Shaping a minibinder against a peptidyl-prolyl isomerase

A tryptophan on a short helix is the landmark of this site on a eukaryotic peptidyl-prolyl cis-trans isomerase. The binder is a helical protein of 69 residues. All structures and binding outcomes here are computed, and none is measured.

Target: MTQVELQTSLGKILFELYTEHAPKTCQNFYTLAKEGYYDGVLFHRIIPDFMIQGGDPTGTGRGGTSIYGDSFEDEIHPELHHTGAGILSMANAGPNTNGSQFFITLAPTPWLNGKHTIFGRVQSGLGVCKRMGLVRTDSSDRPIEQVRILKAIAL

Starting binder: DKEVKSMKLVLKLSKKAKTKEEIKYFMKVIKDFLEKFYLYFFNPDKFSKEEKELFKEMIRQFAKLYRLR

Predicted complex (target, then binder):
Amino acid sequence: MTQVELQTSLGKILFELYTEHAPKTCQNFYTLAKEGYYDGVLFHRIIPDFMIQGGDPTGTGRGGTSIYGDSFEDEIHPELHHTGAGILSMANAGPNTNGSQFFITLAPTPWLNGKHTIFGRVQSGLGVCKRMGLVRTDSSDRPIEQVRILKAIAL
Amino acid sequence: DKEVKSMKLVLKLSKKAKTKEEIKYFMKVIKDFLEKFYLYFFNPDKFSKEEKELFKEMIRQFAKLYRLR
């Protein structure tokens, strides 16, 4: 089973990746983590009771690419739903626009089902995610005090 | 505009929900609104400040109702 650990400025988060349900998405995330693509990257958008979002090396919310090119297709599996906190899923700009940006849910988000590729879960460090969900943010939901991935480790 | 007024009304009425049936009803209505505007969640630049704040309030209200269900 493939794992990725994010060593963040607020603590460690360990993901279990759903490589059988979302093989291309998991390969992208694992490879980007292994190659240091996420190192130093912000969680640039945090919305309480919803999700924490990161994975854009520009920190703007408009950047990021994949190992396959600018974007790649969704991998929507009918058995996977945004049922609660700690779900690892891909941010996008509409169908089949996955790059490098991802989010971790802080609560059930069923309105995203069928729209975003679910590709893993928080195996440990959900408390770290919840603490991230409580940081002060500006009017664009950007943390006032930066929350960063210090190092991503592919296991 | 018309959707904004509907979302505001749904939020207002959902805060008065008392029975489990009412709570489930408003959870579905709020979910359907959020689903209709799913692009906001990762493309916020396409939405006004008022719309963004309203979507966040709907998310908070959904979470609250979910805990009460």
């Amino acid at each position: 089973m493939t794992q990725v650990e994010l060593q963040t400025s607020l603590g460690k988060i360990l993901f279990e990746l759903y490589t059988e349900h979302a093989p291309k998405t998991c390969q992208n995330f694992y490879t980007l983590a292994k190659e240091g693509y996420y190192d130093g990257v912000l969680f640039h958008r945090i919305i309480p009771d919803f999700m924490i979002q990161g994975g854009d090396p520009t920190g703007t919310g408009r950047g990021g690419t994949s190992i396959y090119g600018d974007s790649f297709e969704d991998e929507i599996h009918p058995e996977l739903h945004h049922t609660g906190a700690g779900i690892l899923s891909m941010a996008n700009a509409g169908p089949n626009t996955n790059g490098s940006q991802f989010f971790i849910t802080l609560a059930p988000t069923p309105w995203l089902n069928g729209k975003h590729t679910i590709f893993g879960r928080v195996q440990s460090g959900l408390g770290v995610c919840k603490r991230m969900g409580l940081v002060r943010t500006d009017s664009s939901d950007r943390p006032i005090e930066q929350v960063r991935i210090l190092k991503a480790i592919a296991l | 505009d018309k959707e904004v007024k509907s979302m505001k009304l749904v939020l207002k009425l959902s805060k008065k929900a008392k029975t489990k049936e009412e709570i489930k009803y408003f959870m579905k209505v709020i979910k359907d609104f959020l689903e209709k505007f799913y692009l906001y969640f990762f493309n916020p630049d396409k939405f006004s400040k008022e719309e963004k704040e309203l979507f966040k309030e709907m998310i908070r209200q959904f979470a609250k109702l979910y805990r009460l269900r």

Initially, the binder's second helix lays K31, L34 and E35 against that tryptophan, target W111, and sets F42 in a pocket lined by target M51, F103, L112 and H116. Its third helix runs past target F50, D49 and P108. Each variant is compared with the reference, the best design so far. Mutations are always in the binder.

Problem. A colleague thinks the K31A, Y38F variant binds more poorly than the starting reference. Is that so?

Solution. Yes, weaker binding is predicted. Alanine gives up most of K31's contact with target P110 and W111. F38 still meets target K115, but binder N43 loses its hydrogen bond to the target's N92 backbone. Either mutation could be responsible.

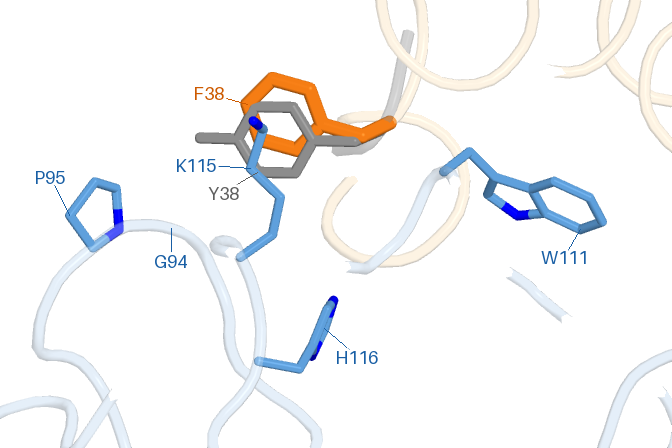
Y38F near target W111, K115 and H116, with the old side chain gray, the new one orange and target residues blue. In every panel, a dashed line is a polar contact in that particular model; the text follows the consensus of the predictions, so the two can differ.

Problem. Suppose F42I and R60S were present. Would this be a poorer binder?

Solution. No, a better one in the model. I42 only grazes the pocket's edge, and binder F41 now occupies the pocket, while Y38 gains a hydrogen bond to target H116. Small, polar S60 hydrogen-bonds to target D49, which the long arginine hardly reached. Either change may help, and both enter the new reference.

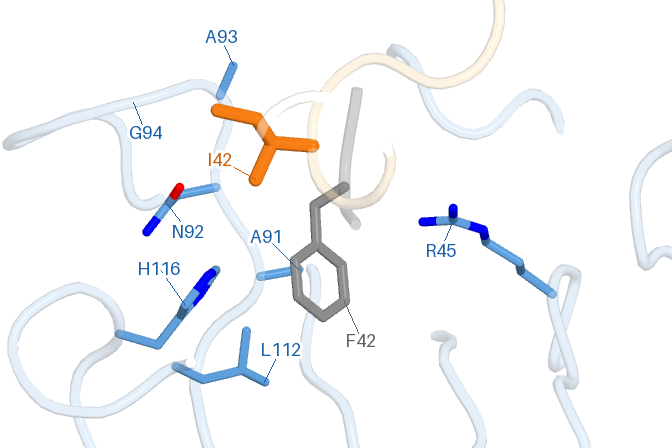
F42I beside target N92, A93, G94 and H116.

Problem. After Y38R and A63I, how well does the binder bind?

Solution. Much less well, by prediction. R38 keeps the hydrogen bond to target H116 but lies less closely against it, and brings positive charge beside target K115. I63 meets target A107 and P108 instead of D49, and binder S60 loses D49 too, suggesting crowding. The reference stands.

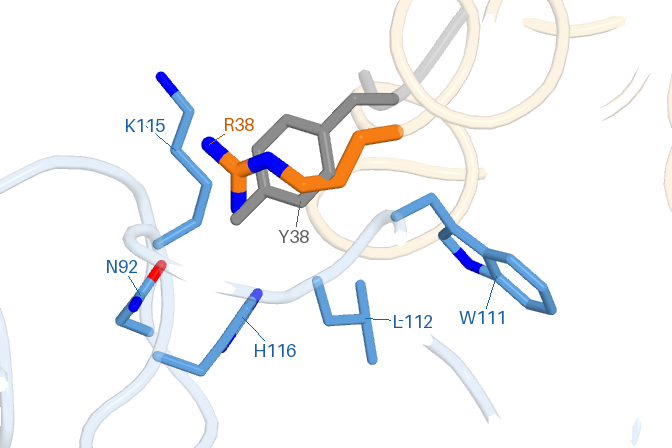
Y38R near target L112, K115 and H116.

Problem. Is my colleague right that Y38D with F62M weakens binding?

Solution. Yes, according to the prediction. Short D38 retains target K115 but loses L112 and H116. M62 retains target W111 but loses P110. Removing two rings plausibly leaves this patch poorly covered.

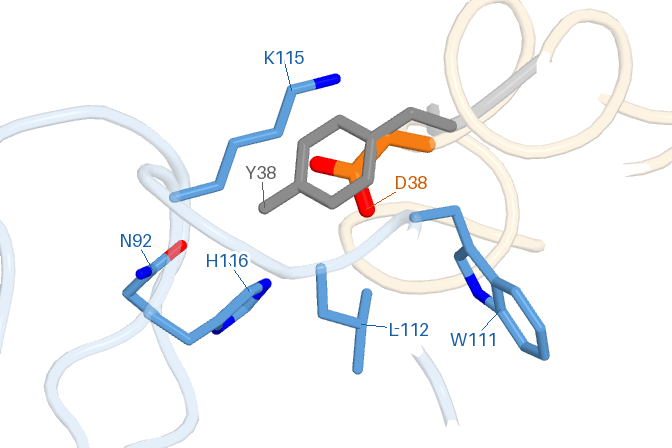
Y38D near target L112, K115 and H116.

Problem. Would F41L and F55L make a poorer binder?

Solution. Yes, a poorer one is expected. L41 keeps the backbone hydrogen bond to target R45 but no longer reaches M51, F103 or H116. L55 loses a faint contact with target W111. An underfilled pocket is the likelier cause.

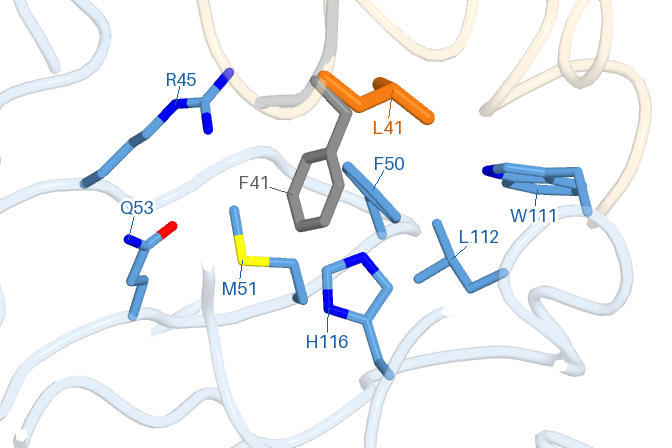
F41L among target R45, F50, M51, L112 and H116.

Problem. How does binding fare after K31R and Y40R?

Solution. It is predicted to weaken. R31 still meets target P110, and R40, like the tyrosine, only brushes target R45. Binder S60 sits less snugly against target D49. Repulsion between R40 and target R45 is possible, but the contacts explain little.

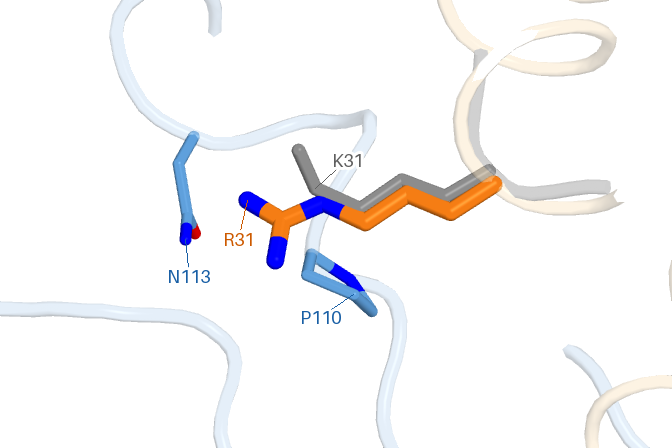
K31R near target P110 and N113.

Problem. My colleague expects E35T with S60H to bind more poorly. Do you agree?

Solution. No, predicted binding is comparable. T35 largely withdraws from target W111. H60 preserves the hydrogen bond to target D49, and binder R67 adds a salt bridge there, perhaps compensating. The reference is unchanged.

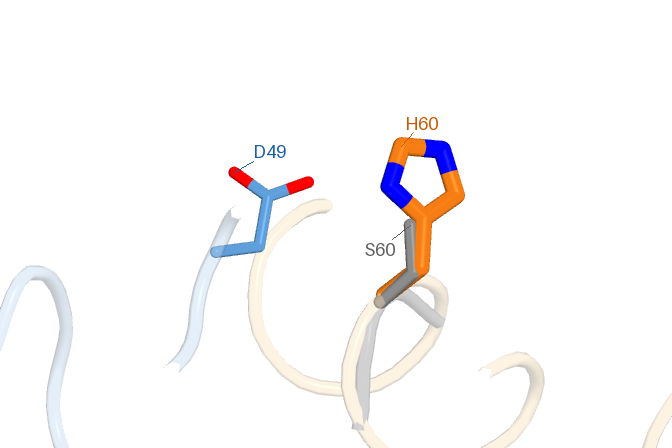
S60H beside target D49.

Problem. Suppose the binder carried F41Y and I59V. Would it be poorer?

Solution. Yes, in the model. Y41 stays in the pocket but loses side-chain contact with target R45 and L112; its hydroxyl may suit these greasy surroundings badly. V59 still meets target F50 and W111, though with less bulk.

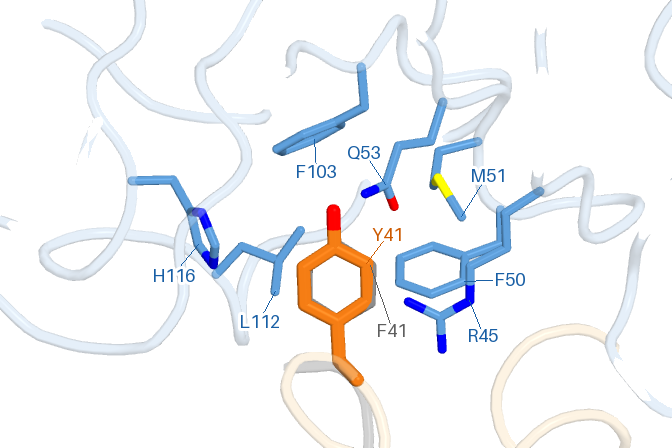
F41Y among target F50, M51, F103, L112 and H116.

Problem. With I42Q and I59F, how well does it bind?

Solution. About as well as before, by prediction. Q42's amide hydrogen-bonds to target N92, which isoleucine only skimmed. F59 adds target I47 to F50 and W111, while binder K56 loses I47. The new contacts bring no clear gain, so neither mutation is kept.

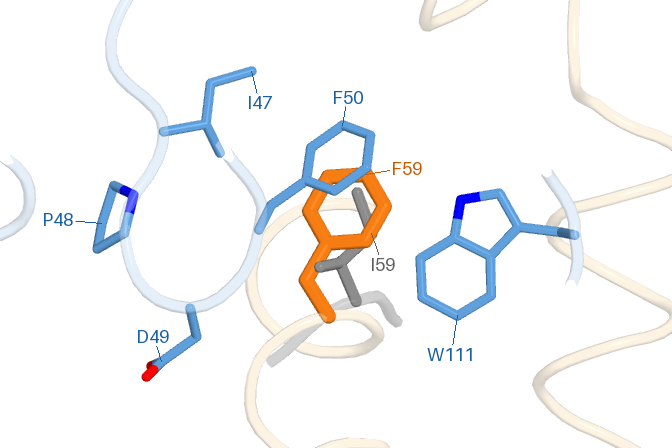
I59F beside target I47, F50 and W111.

Problem. Is the Y38S, S60K variant weaker, as my colleague suspects?

Solution. Yes, it is predicted to be. S38 hydrogen-bonds to target K115 but abandons L112 and H116. K60 loses the hydrogen bond to target D49 and scarcely reaches it. Opposite charges apparently offer little without suitable geometry.

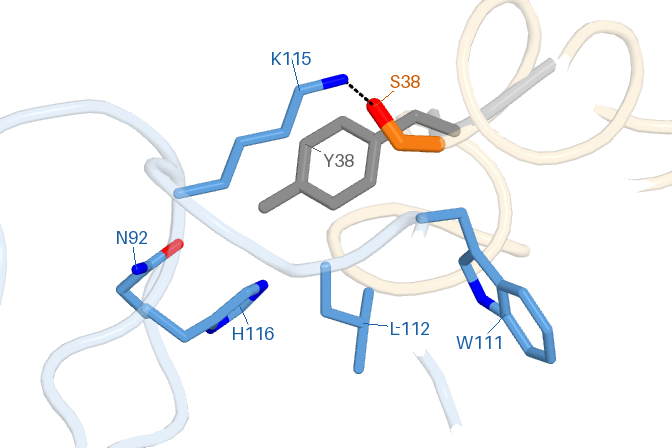
Y38S near target L112, K115 and H116.

Problem. Would binding suffer with K31E and A63V?

Solution. No, it is modelled as about equal. E31 meets target P110 despite the charge reversal. V63 keeps target D49 and adds A107, so a little extra bulk seems tolerable. The reference stays.

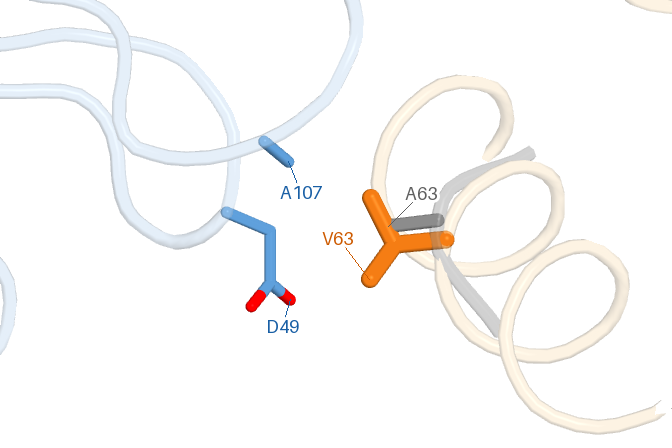
A63V beside target D49 and A107.

Problem. After L34Y and Y40F, how well does the binder bind?

Solution. Better, the model predicts. Y34 spans target P110 and W111, where leucine met only W111, and binder F37 now joins it against W111. F40 rests against target I47 and makes a backbone hydrogen bond to R45. Broader nonpolar contact probably outweighs the contacts that binder K31, E35 and Y38 give up. Both mutations enter the new reference.

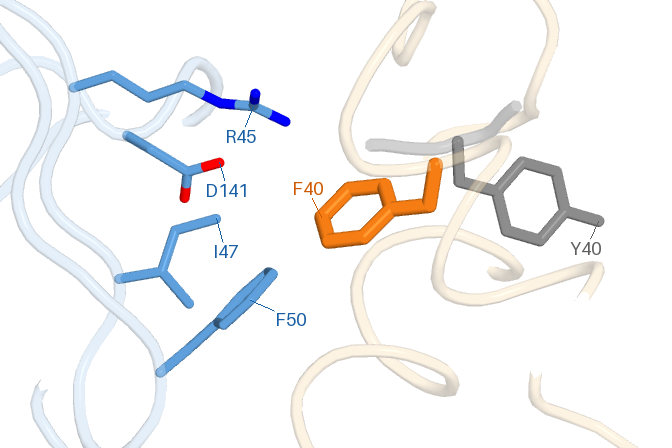
Y40F near target R45, I47 and F50.

Problem. My colleague says Y34L with Y38N binds more poorly. Is that true?

Solution. Yes, and the predicted loss is large. L34 lets go of target P110, and binder F37 leaves W111. N38 loses target K115 and only grazes L112. Binder K31 returns to target P110 and W111, but seems a poor substitute for the rings.

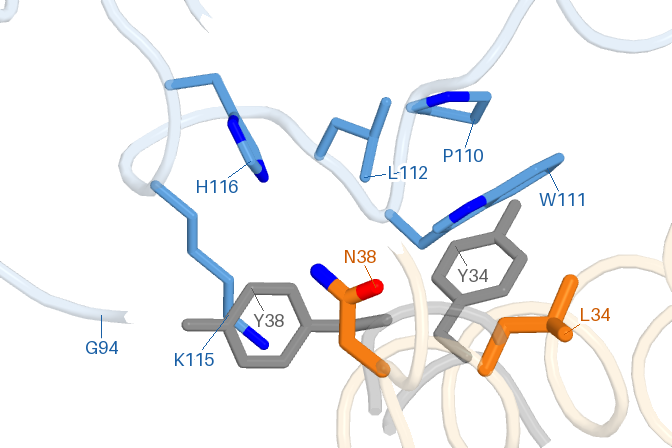
Y38N and Y34L near target P110, W111, L112 and K115.

Problem. Suppose F37N and A63Y were introduced. Would the binder be poorer?

Solution. Yes, far poorer by prediction. Polar N37 has no lasting contact where phenylalanine met target W111. Y63 presses against target D49, A107 and P108, which alanine at most brushed, while binder I59 loses W111. The tyrosine may prop the third helix away.

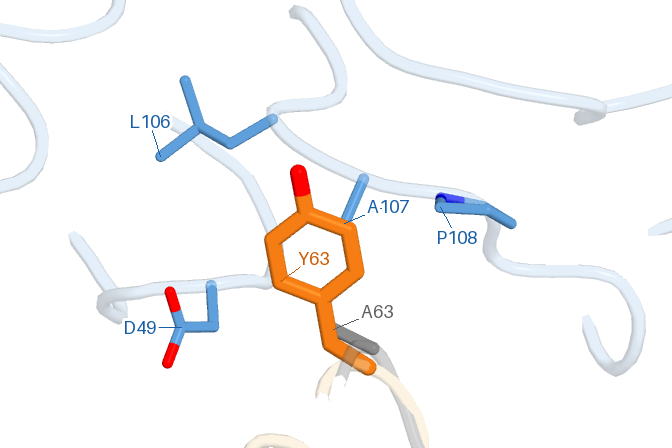
A63Y near target D49, A107 and P108.

Problem. What becomes of binding after F37L and S60A?

Solution. It is expected to stay about the same. L37 maintains contact with target W111. A60 stays against target D49 without serine's hydrogen bond, suggesting that bond is dispensable. The reference is retained.

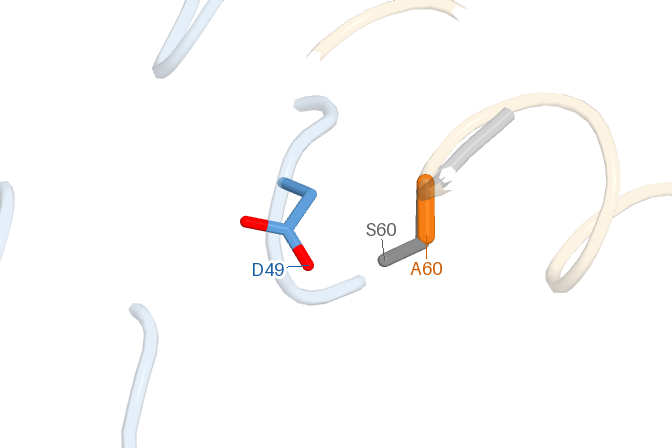
S60A beside target D49.

Problem. Is my colleague correct that F37I with F40T weakens binding?

Solution. Yes, greatly in the prediction. I37 leaves target W111, T40 leaves I47, and the binder shifts position, losing the backbone hydrogen bonds from positions 40 and 41 to target R45. Both replacements branch close to the backbone, which may limit their reach and strain the helix.

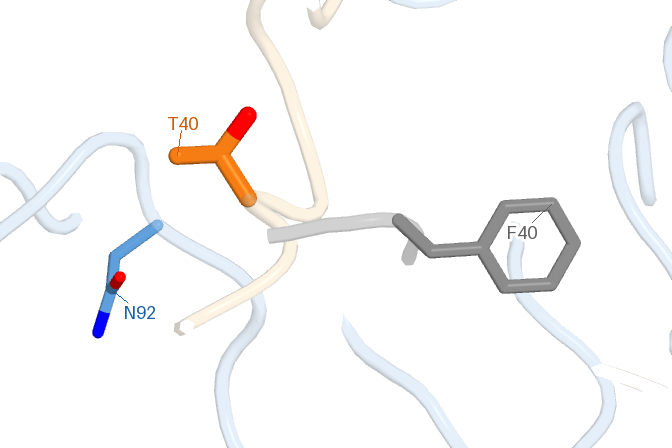
F40T near target N92, with the old binder laid onto the new pose.

Problem. Would Y34I and I42N give a poorer binder?

Solution. Yes, a much poorer one is predicted. I34 keeps target W111 but loses P110, and binder F37 and F40 lose W111 and I47 respectively. N42 stays as peripheral as isoleucine, so the missing ring at 34 is the likelier cause.

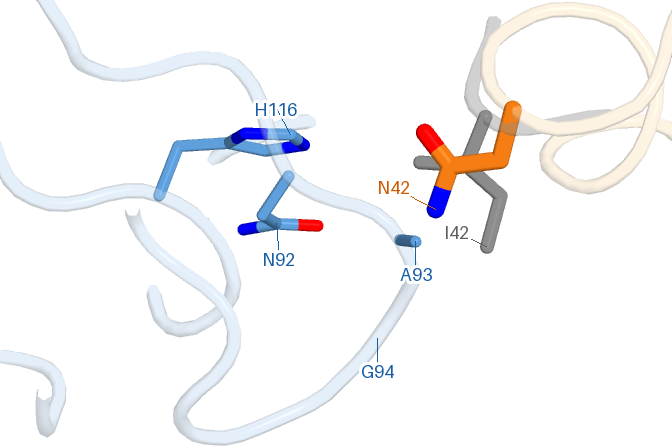
I42N beside target N92, A93, G94 and H116.

The best design carries L34Y, Y40F, F42I and R60S. It is predicted to bind better than the starting binder, with a confidently modelled interface.

Final binder: DKEVKSMKLVLKLSKKAKTKEEIKYFMKVIKDFYEKFYLFFINPDKFSKEEKELFKEMISQFAKLYRLR

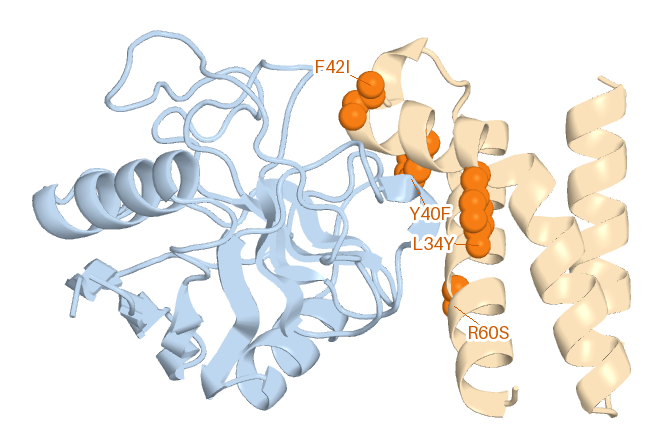
The final complex, target pale blue and binder pale orange, with side chains that differ from the start as orange spheres.

Because mutations come in pairs, preferences at single positions are inferences. The predictions favor phenylalanine at binder 41 in the pocket of target F50, M51, F103, L112 and H116, and another at 40 against I47, both with backbone hydrogen bonds to R45. Around target P110 and W111 they favor a nonpolar cover of binder Y34, phenylalanine or leucine at 37, isoleucine or phenylalanine at 59, and F62. Tyrosine is favored at 38, beside target K115. Salt bridges from binder E35, D45 and K56 to target K115, R62 and D141 complete the rim.

Near target D49, the predictions favor serine, alanine or histidine at binder 60 and alanine or valine at 63, while isoleucine or glutamine serves at 42. They argue against bulkier residues at 63, long basic ones at 60, replacing Y38 or F41, and short or branched substitutes such as isoleucine at 34 and 37 or threonine at 40.